# Fitting a nanobody to a charged ArsR-type surface

How does a protein grip a surface crowded with charges? Arginines and carboxylates are comfortable in water, and a binder that covers them must offer something in return. That was the problem posed by our target, an HTH arsR-type domain-containing protein from Actinomycetes, whose site mixed both charges with a few aromatic rings.

The target sequence was: MVVDELTDEVVDHLFHALADATRRDIVRRCVREELSVSRLAEAYPMSFAAVQKHVAVLHRAGLVTKRRSGRQQLVRTDLDAVRRARQVLDELEATWRARVDRMARLLAHDDADPAADDPAADDRGRGGNR

The starting nanobody was: EVQLVESGGGVVQPGRSLRLSCAASGFSISDHALHWVRQAPGKGLEWIGNIDWSGNTFYNPSLKSLVTISRDDSTNTLYLQMNSLRAEDTAIYYCARFDYSDDDDDPNPTAYWGKGTLVTVSS

All the structures and outcomes here came from computer models, and none was tested at the bench. Numbering runs sequentially along each chain, with no antibody scheme, and residues are the nanobody's unless I assign them to the target.

## CDR2 and its neighbours along the target's helices

Let's begin with S54→D/F58→K/F98→R. S54 and F98 had only grazed target E33 and E42, respectively, while F58 lay against target A21, T22, D25 and Y44. The modelled interface improved, making this the best design so far. K58 formed a salt bridge with target D25, and R98 hydrogen-bonded to the backbone of target Y44 and M46. Either could have helped, but the swaps arrived together.

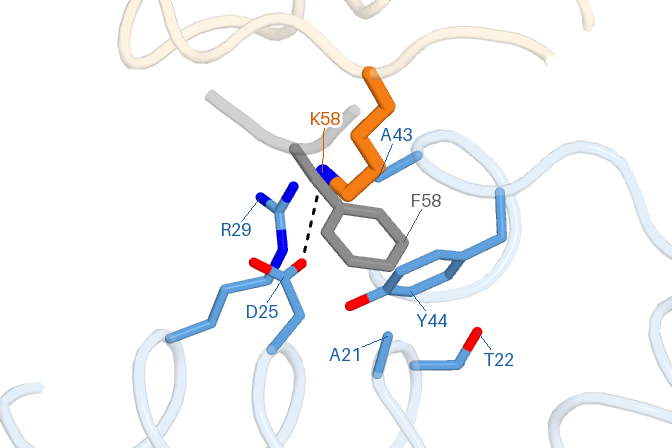
F58→K near target D25, R29 and Y44, with the old side chain gray, the new one orange and target residues blue. Only one of the repeated predictions is pictured each time, with dashes for its possible hydrogen bonds; a bond that most other predictions lack is treated as absent in the text.

Next, D52→V replaced an aspartate salt-bridged to target R29. Predicted binding was essentially unchanged, and the swap was set aside. Valine rested against target R29 and A43, so nonpolar contact may have roughly repaid the lost charge pair.

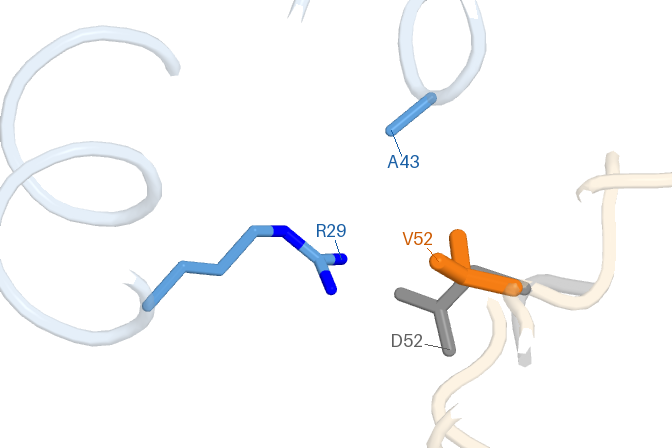
D52→V beside target R29 and A43.

That swap returned in D52→V/N56→Y/D99→S. D52 still paired with target R29, N56 had no consistent partner, and D99 sat near the like charge of target E42. This was a better predicted binder, and all three swaps stayed. Y56 leaned on target R28, which also gained a salt bridge from D54, although K58 lost its own. Since valine alone had made little difference, the gain probably involved the tyrosine, relief of repulsion at 99, or both.

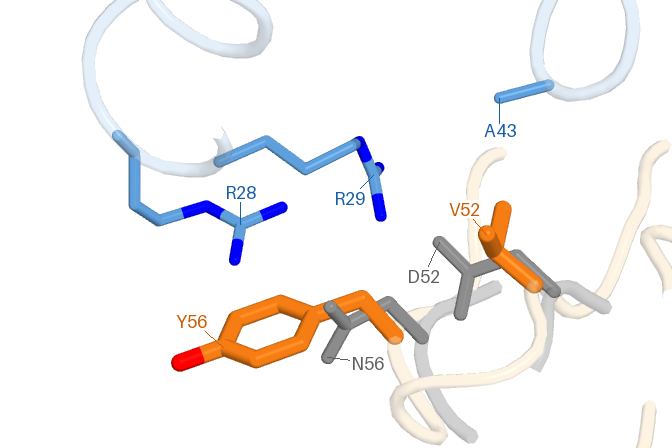
D52→V/N56→Y with target R28, R29 and A43.

Then came H35→Y/W53→Y/R98→W. H35 had bonded to the target backbone at E42, and R98 at Y44 and M46, while W53 covered target R39 and A43. The swaps were predicted to diminish binding and were dropped. Y35 added contacts, but Y53 kept only target R39, and W98 gave up arginine's hydrogen bonds, a plausible cost.

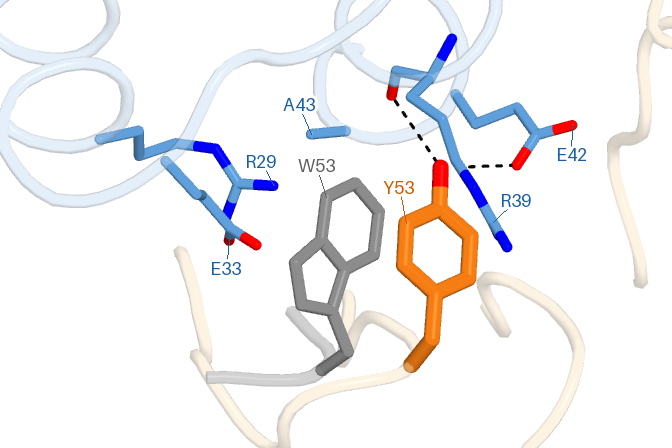
W53→Y among target E33, R39 and A43.

In D31→P/D54→R/Y100→V, the outgoing D31 had a backbone hydrogen bond to target R39, D54 paired with target R28 and R29, and Y100 nestled among target S38, A41, E42 and F48. This far poorer predicted binder was discarded. It could not be placed reliably, so I can only suspect repulsion between arginines and the loss of a broad ring.

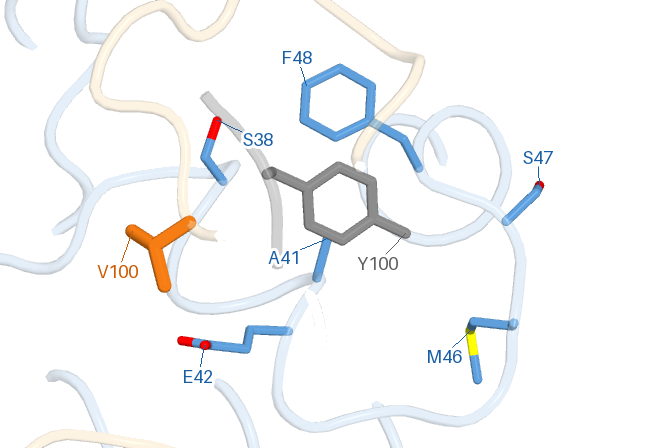
Y100→V with target S38, A41, E42 and F48.

What about W53→R/Y56→G/D103→K? Each original residue touched a target arginine: R39, R28 and R71, respectively. The combination was predicted to diminish binding sharply and was not kept. No dependable arrangement emerged, though adding positive charges beside arginines while removing a ring was probably unfavorable.

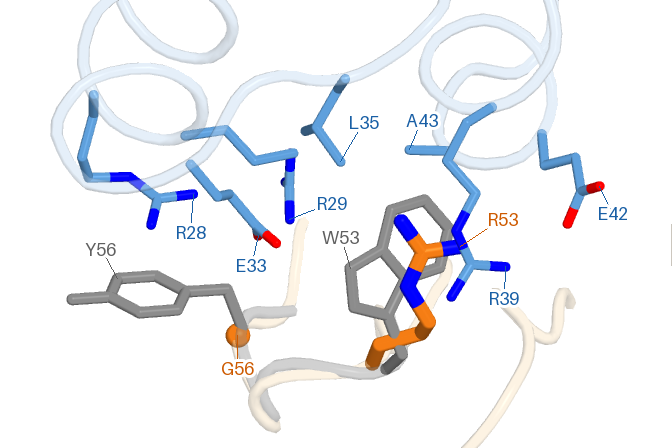
W53→R/Y56→G laid onto the earlier design's pose, near target R28, R39 and A43.

The single swap A33→K changed a residue in light contact with target E42 and A43. The modelled interface deteriorated severely, so alanine stayed. There were no trustworthy new contacts to inspect, but a long, charged side chain may simply have lacked room.

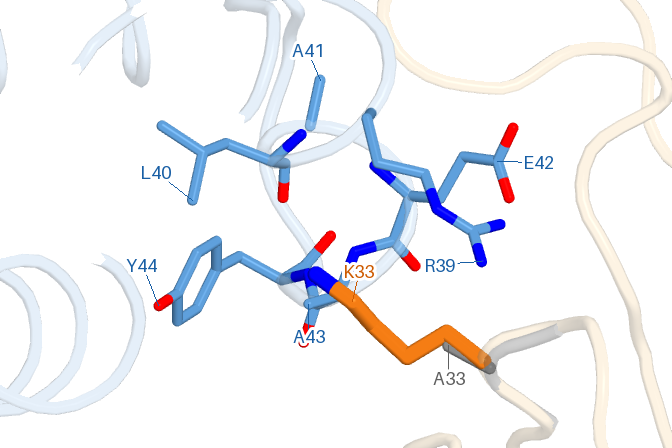
A33→K laid onto the earlier design's pose, beside target E42 and A43.

K58→L replaced a lysine that by now only brushed target A21. It was predicted to boost binding and joined the best design so far. Leucine settled against target D25 and Y44, suggesting that nonpolar packing served this spot better than an unpaired charge.

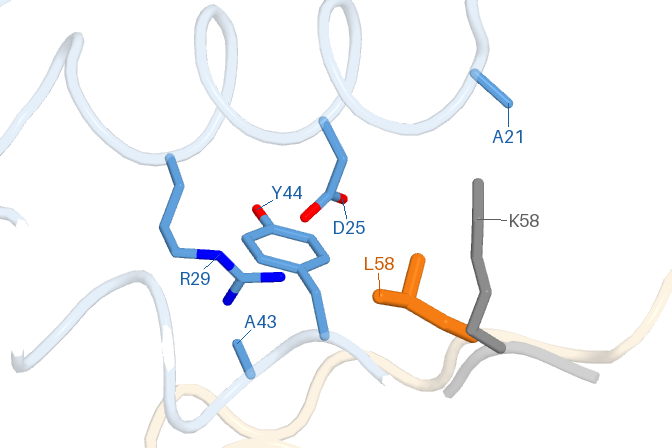
K58→L with target A21, D25 and Y44.

## The base of CDR3 and the CDR2 flank

D31→S/L58→F/R98→K altered that leucine, the aspartate bonded to target R39, and the arginine holding the backbone of target A41, Y44 and M46. The result was a poorer predicted binder and went no further. All those contacts survived, so they did not explain the decline.

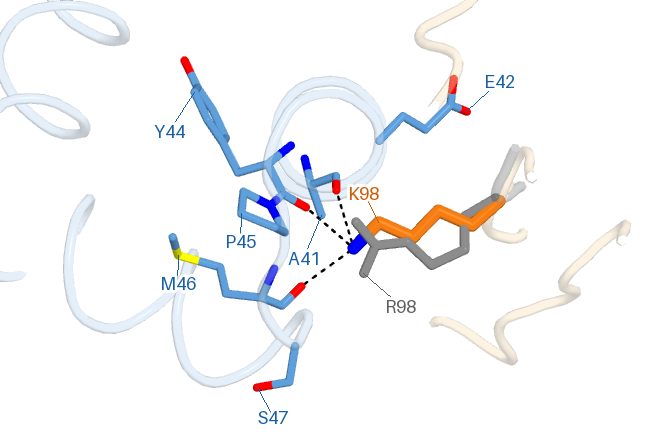
R98→K beside target A41, Y44 and M46.

R98→F, on its own, exchanged the same backbone-binding arginine for the starting residue. The modelled interface deteriorated, and arginine remained. Phenylalanine merely skimmed target E42. Its ring cannot donate conventional hydrogen bonds, and this isolated swap suggested that those bonds mattered.

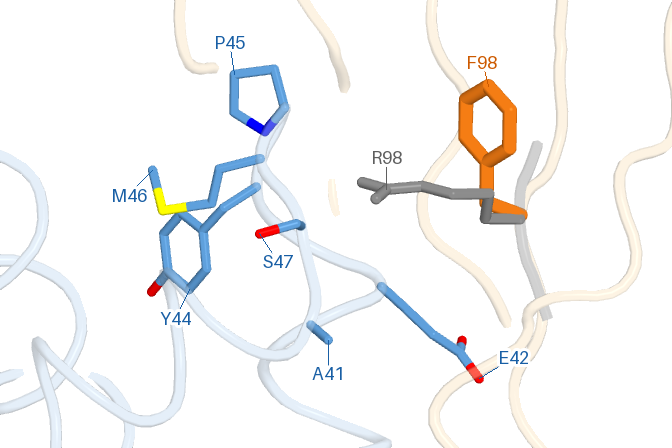
R98→F with target E42, Y44 and M46.

Now consider W53→D/P109→L/A111→E. W53 had lain across target L35, R39 and A43, whereas the other two had no lasting target contact. Together they gave a better predicted binder, which became the best design so far. D53 formed a salt bridge with target R39, despite the nearby negative charge of target E33. That pairing may have helped, although L109 and E111, still without steady contacts, could have acted indirectly.

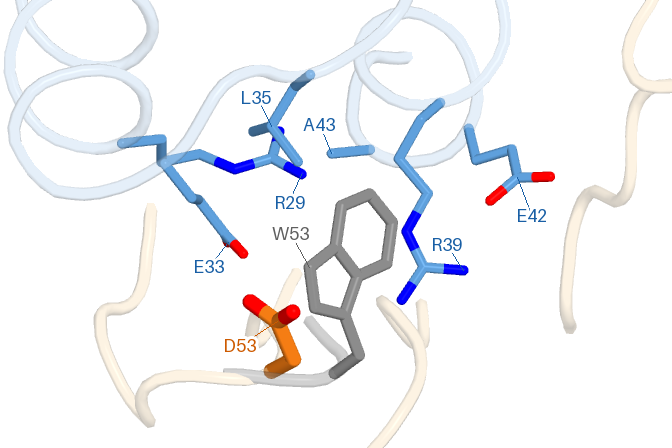
W53→D among target E33, L35, R39 and A43.

Y56→D/Y100→F/D105→W followed. Y56 had rested on target R28, Y100 lay among target S38, A41, E42 and F48, and D105 paired with target R68. Binding was predicted to diminish greatly, and the design was abandoned. Without a credible complex, I cannot separate the costs of losing a ring, a hydroxyl and a salt bridge.

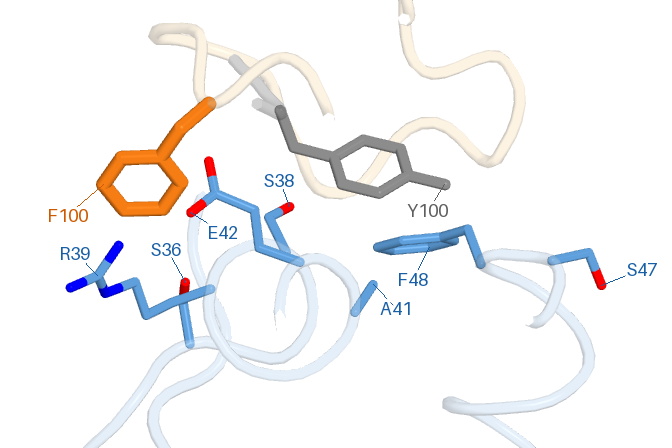
Y100→F near target S38, A41, E42 and F48.

Before D31→S/V52→A/L58→N, D31 bonded to target R39, V52 touched target R29, and L58 met target D25 and Y44. With these swaps the modelled interface deteriorated, so none was retained. S31 preserved the backbone bond and N58 hydrogen-bonded to target D25, but A52 hardly reached target R29. Reduced nonpolar packing was a likely cause.

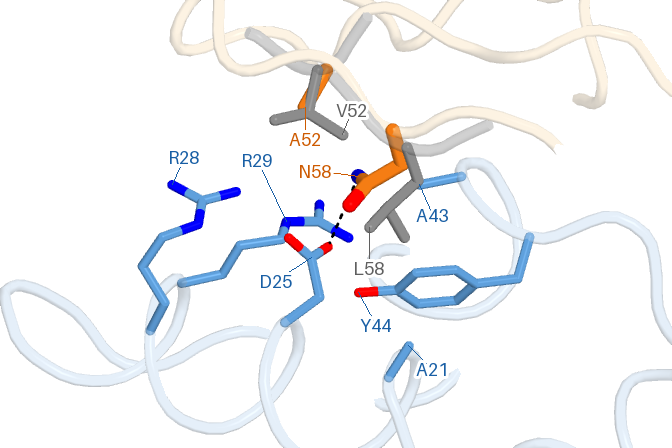
V52→A/L58→N with target D25, R29 and Y44.

D54→Y/Y56→K/R98→K changed both partners of target R28, along with the arginine contacting target E42 and M46. This made a poorer predicted binder, which was left behind. K98 still bonded to the target backbone, but Y54 lay on target R29 with no salt bridge, and K56 brought positive charge beside target R28. The charge match had probably suffered.

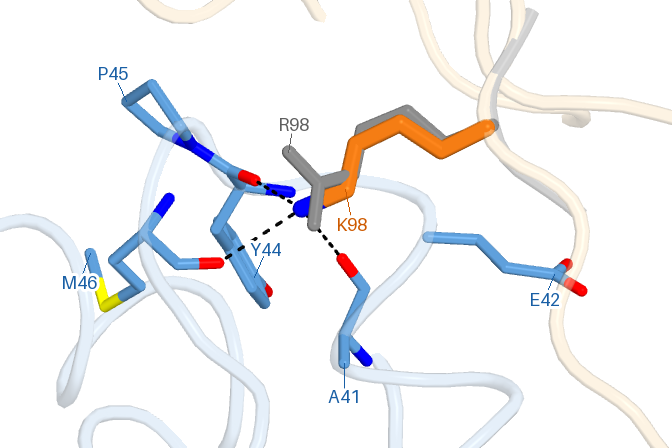
R98→K near target A41, E42, Y44 and M46.

## The tip of CDR3

S101→D replaced a serine whose backbone hydrogen-bonded to target S38. The modelled interface held about level, and serine stayed. Aspartate made the same bond, as you might expect for a main-chain contact.

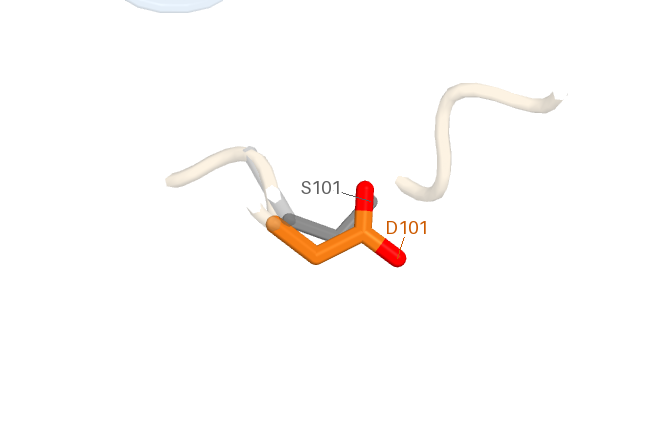
A close-up of S101→D.

In D54→E/S99→H/D104→W, D54 had paired with target R28, S99 had grazed target E42, and D104 had made hydrogen bonds to target V37, S38, R71 and Q73. The swaps were predicted to diminish binding and were not adopted. E54 switched to target R29 and H99 bonded to target E42, but W104 only leaned on target R71, which lost its salt bridge to D103. Dismantling the aspartate's network plausibly outweighed the gains.

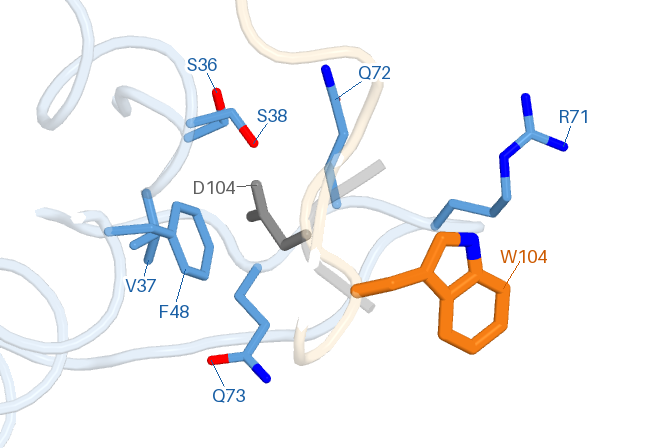
D104→W among target V37, S38, R71 and Q73.

## The interface as a whole

The best design overall carried D52→V/W53→D/S54→D/N56→Y/F58→L/F98→R/D99→S/P109→L/A111→E. It was a far better predicted binder than the starting nanobody, with a confidently modelled interface.

Its sequence was: EVQLVESGGGVVQPGRSLRLSCAASGFSISDHALHWVRQAPGKGLEWIGNIVDDGYTLYNPSLKSLVTISRDDSTNTLYLQMNSLRAEDTAIYYCARRSYSDDDDDPNLTEYWGKGTLVTVSS

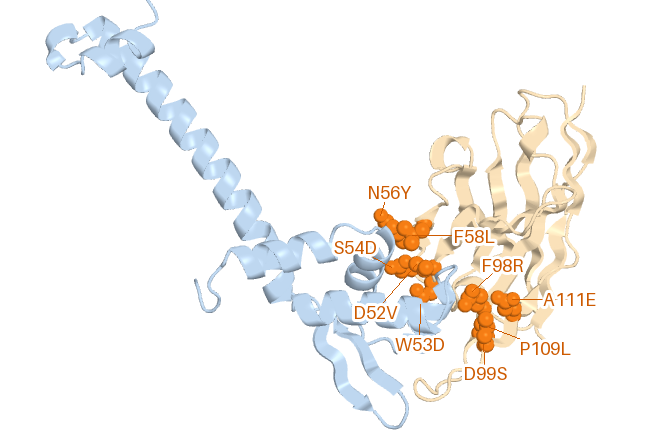
The final complex, with the target pale blue, the binder pale orange and side chains that differ from the start as orange spheres.

So what did this target want? The predictions favored acidic side chains facing its arginines: D53, D54, D103 and D105 met target R39, R28, R71 and R68, respectively. They also favored packing from V52, Y56, L58 and Y100, and hydrogen bonds to the target backbone from R98 and the compact D104. Single swaps supported a small alanine over lysine at 33, leucine over lysine at 58, and arginine over phenylalanine at 98. The other preferences were inferred from contacts and combined swaps.

By these predictions, the things to avoid were a long, charged residue at 33, positive charges facing the target's arginines, trimming the side chains that packed, and aromatic rings in place of the polar groups at 98 and 104.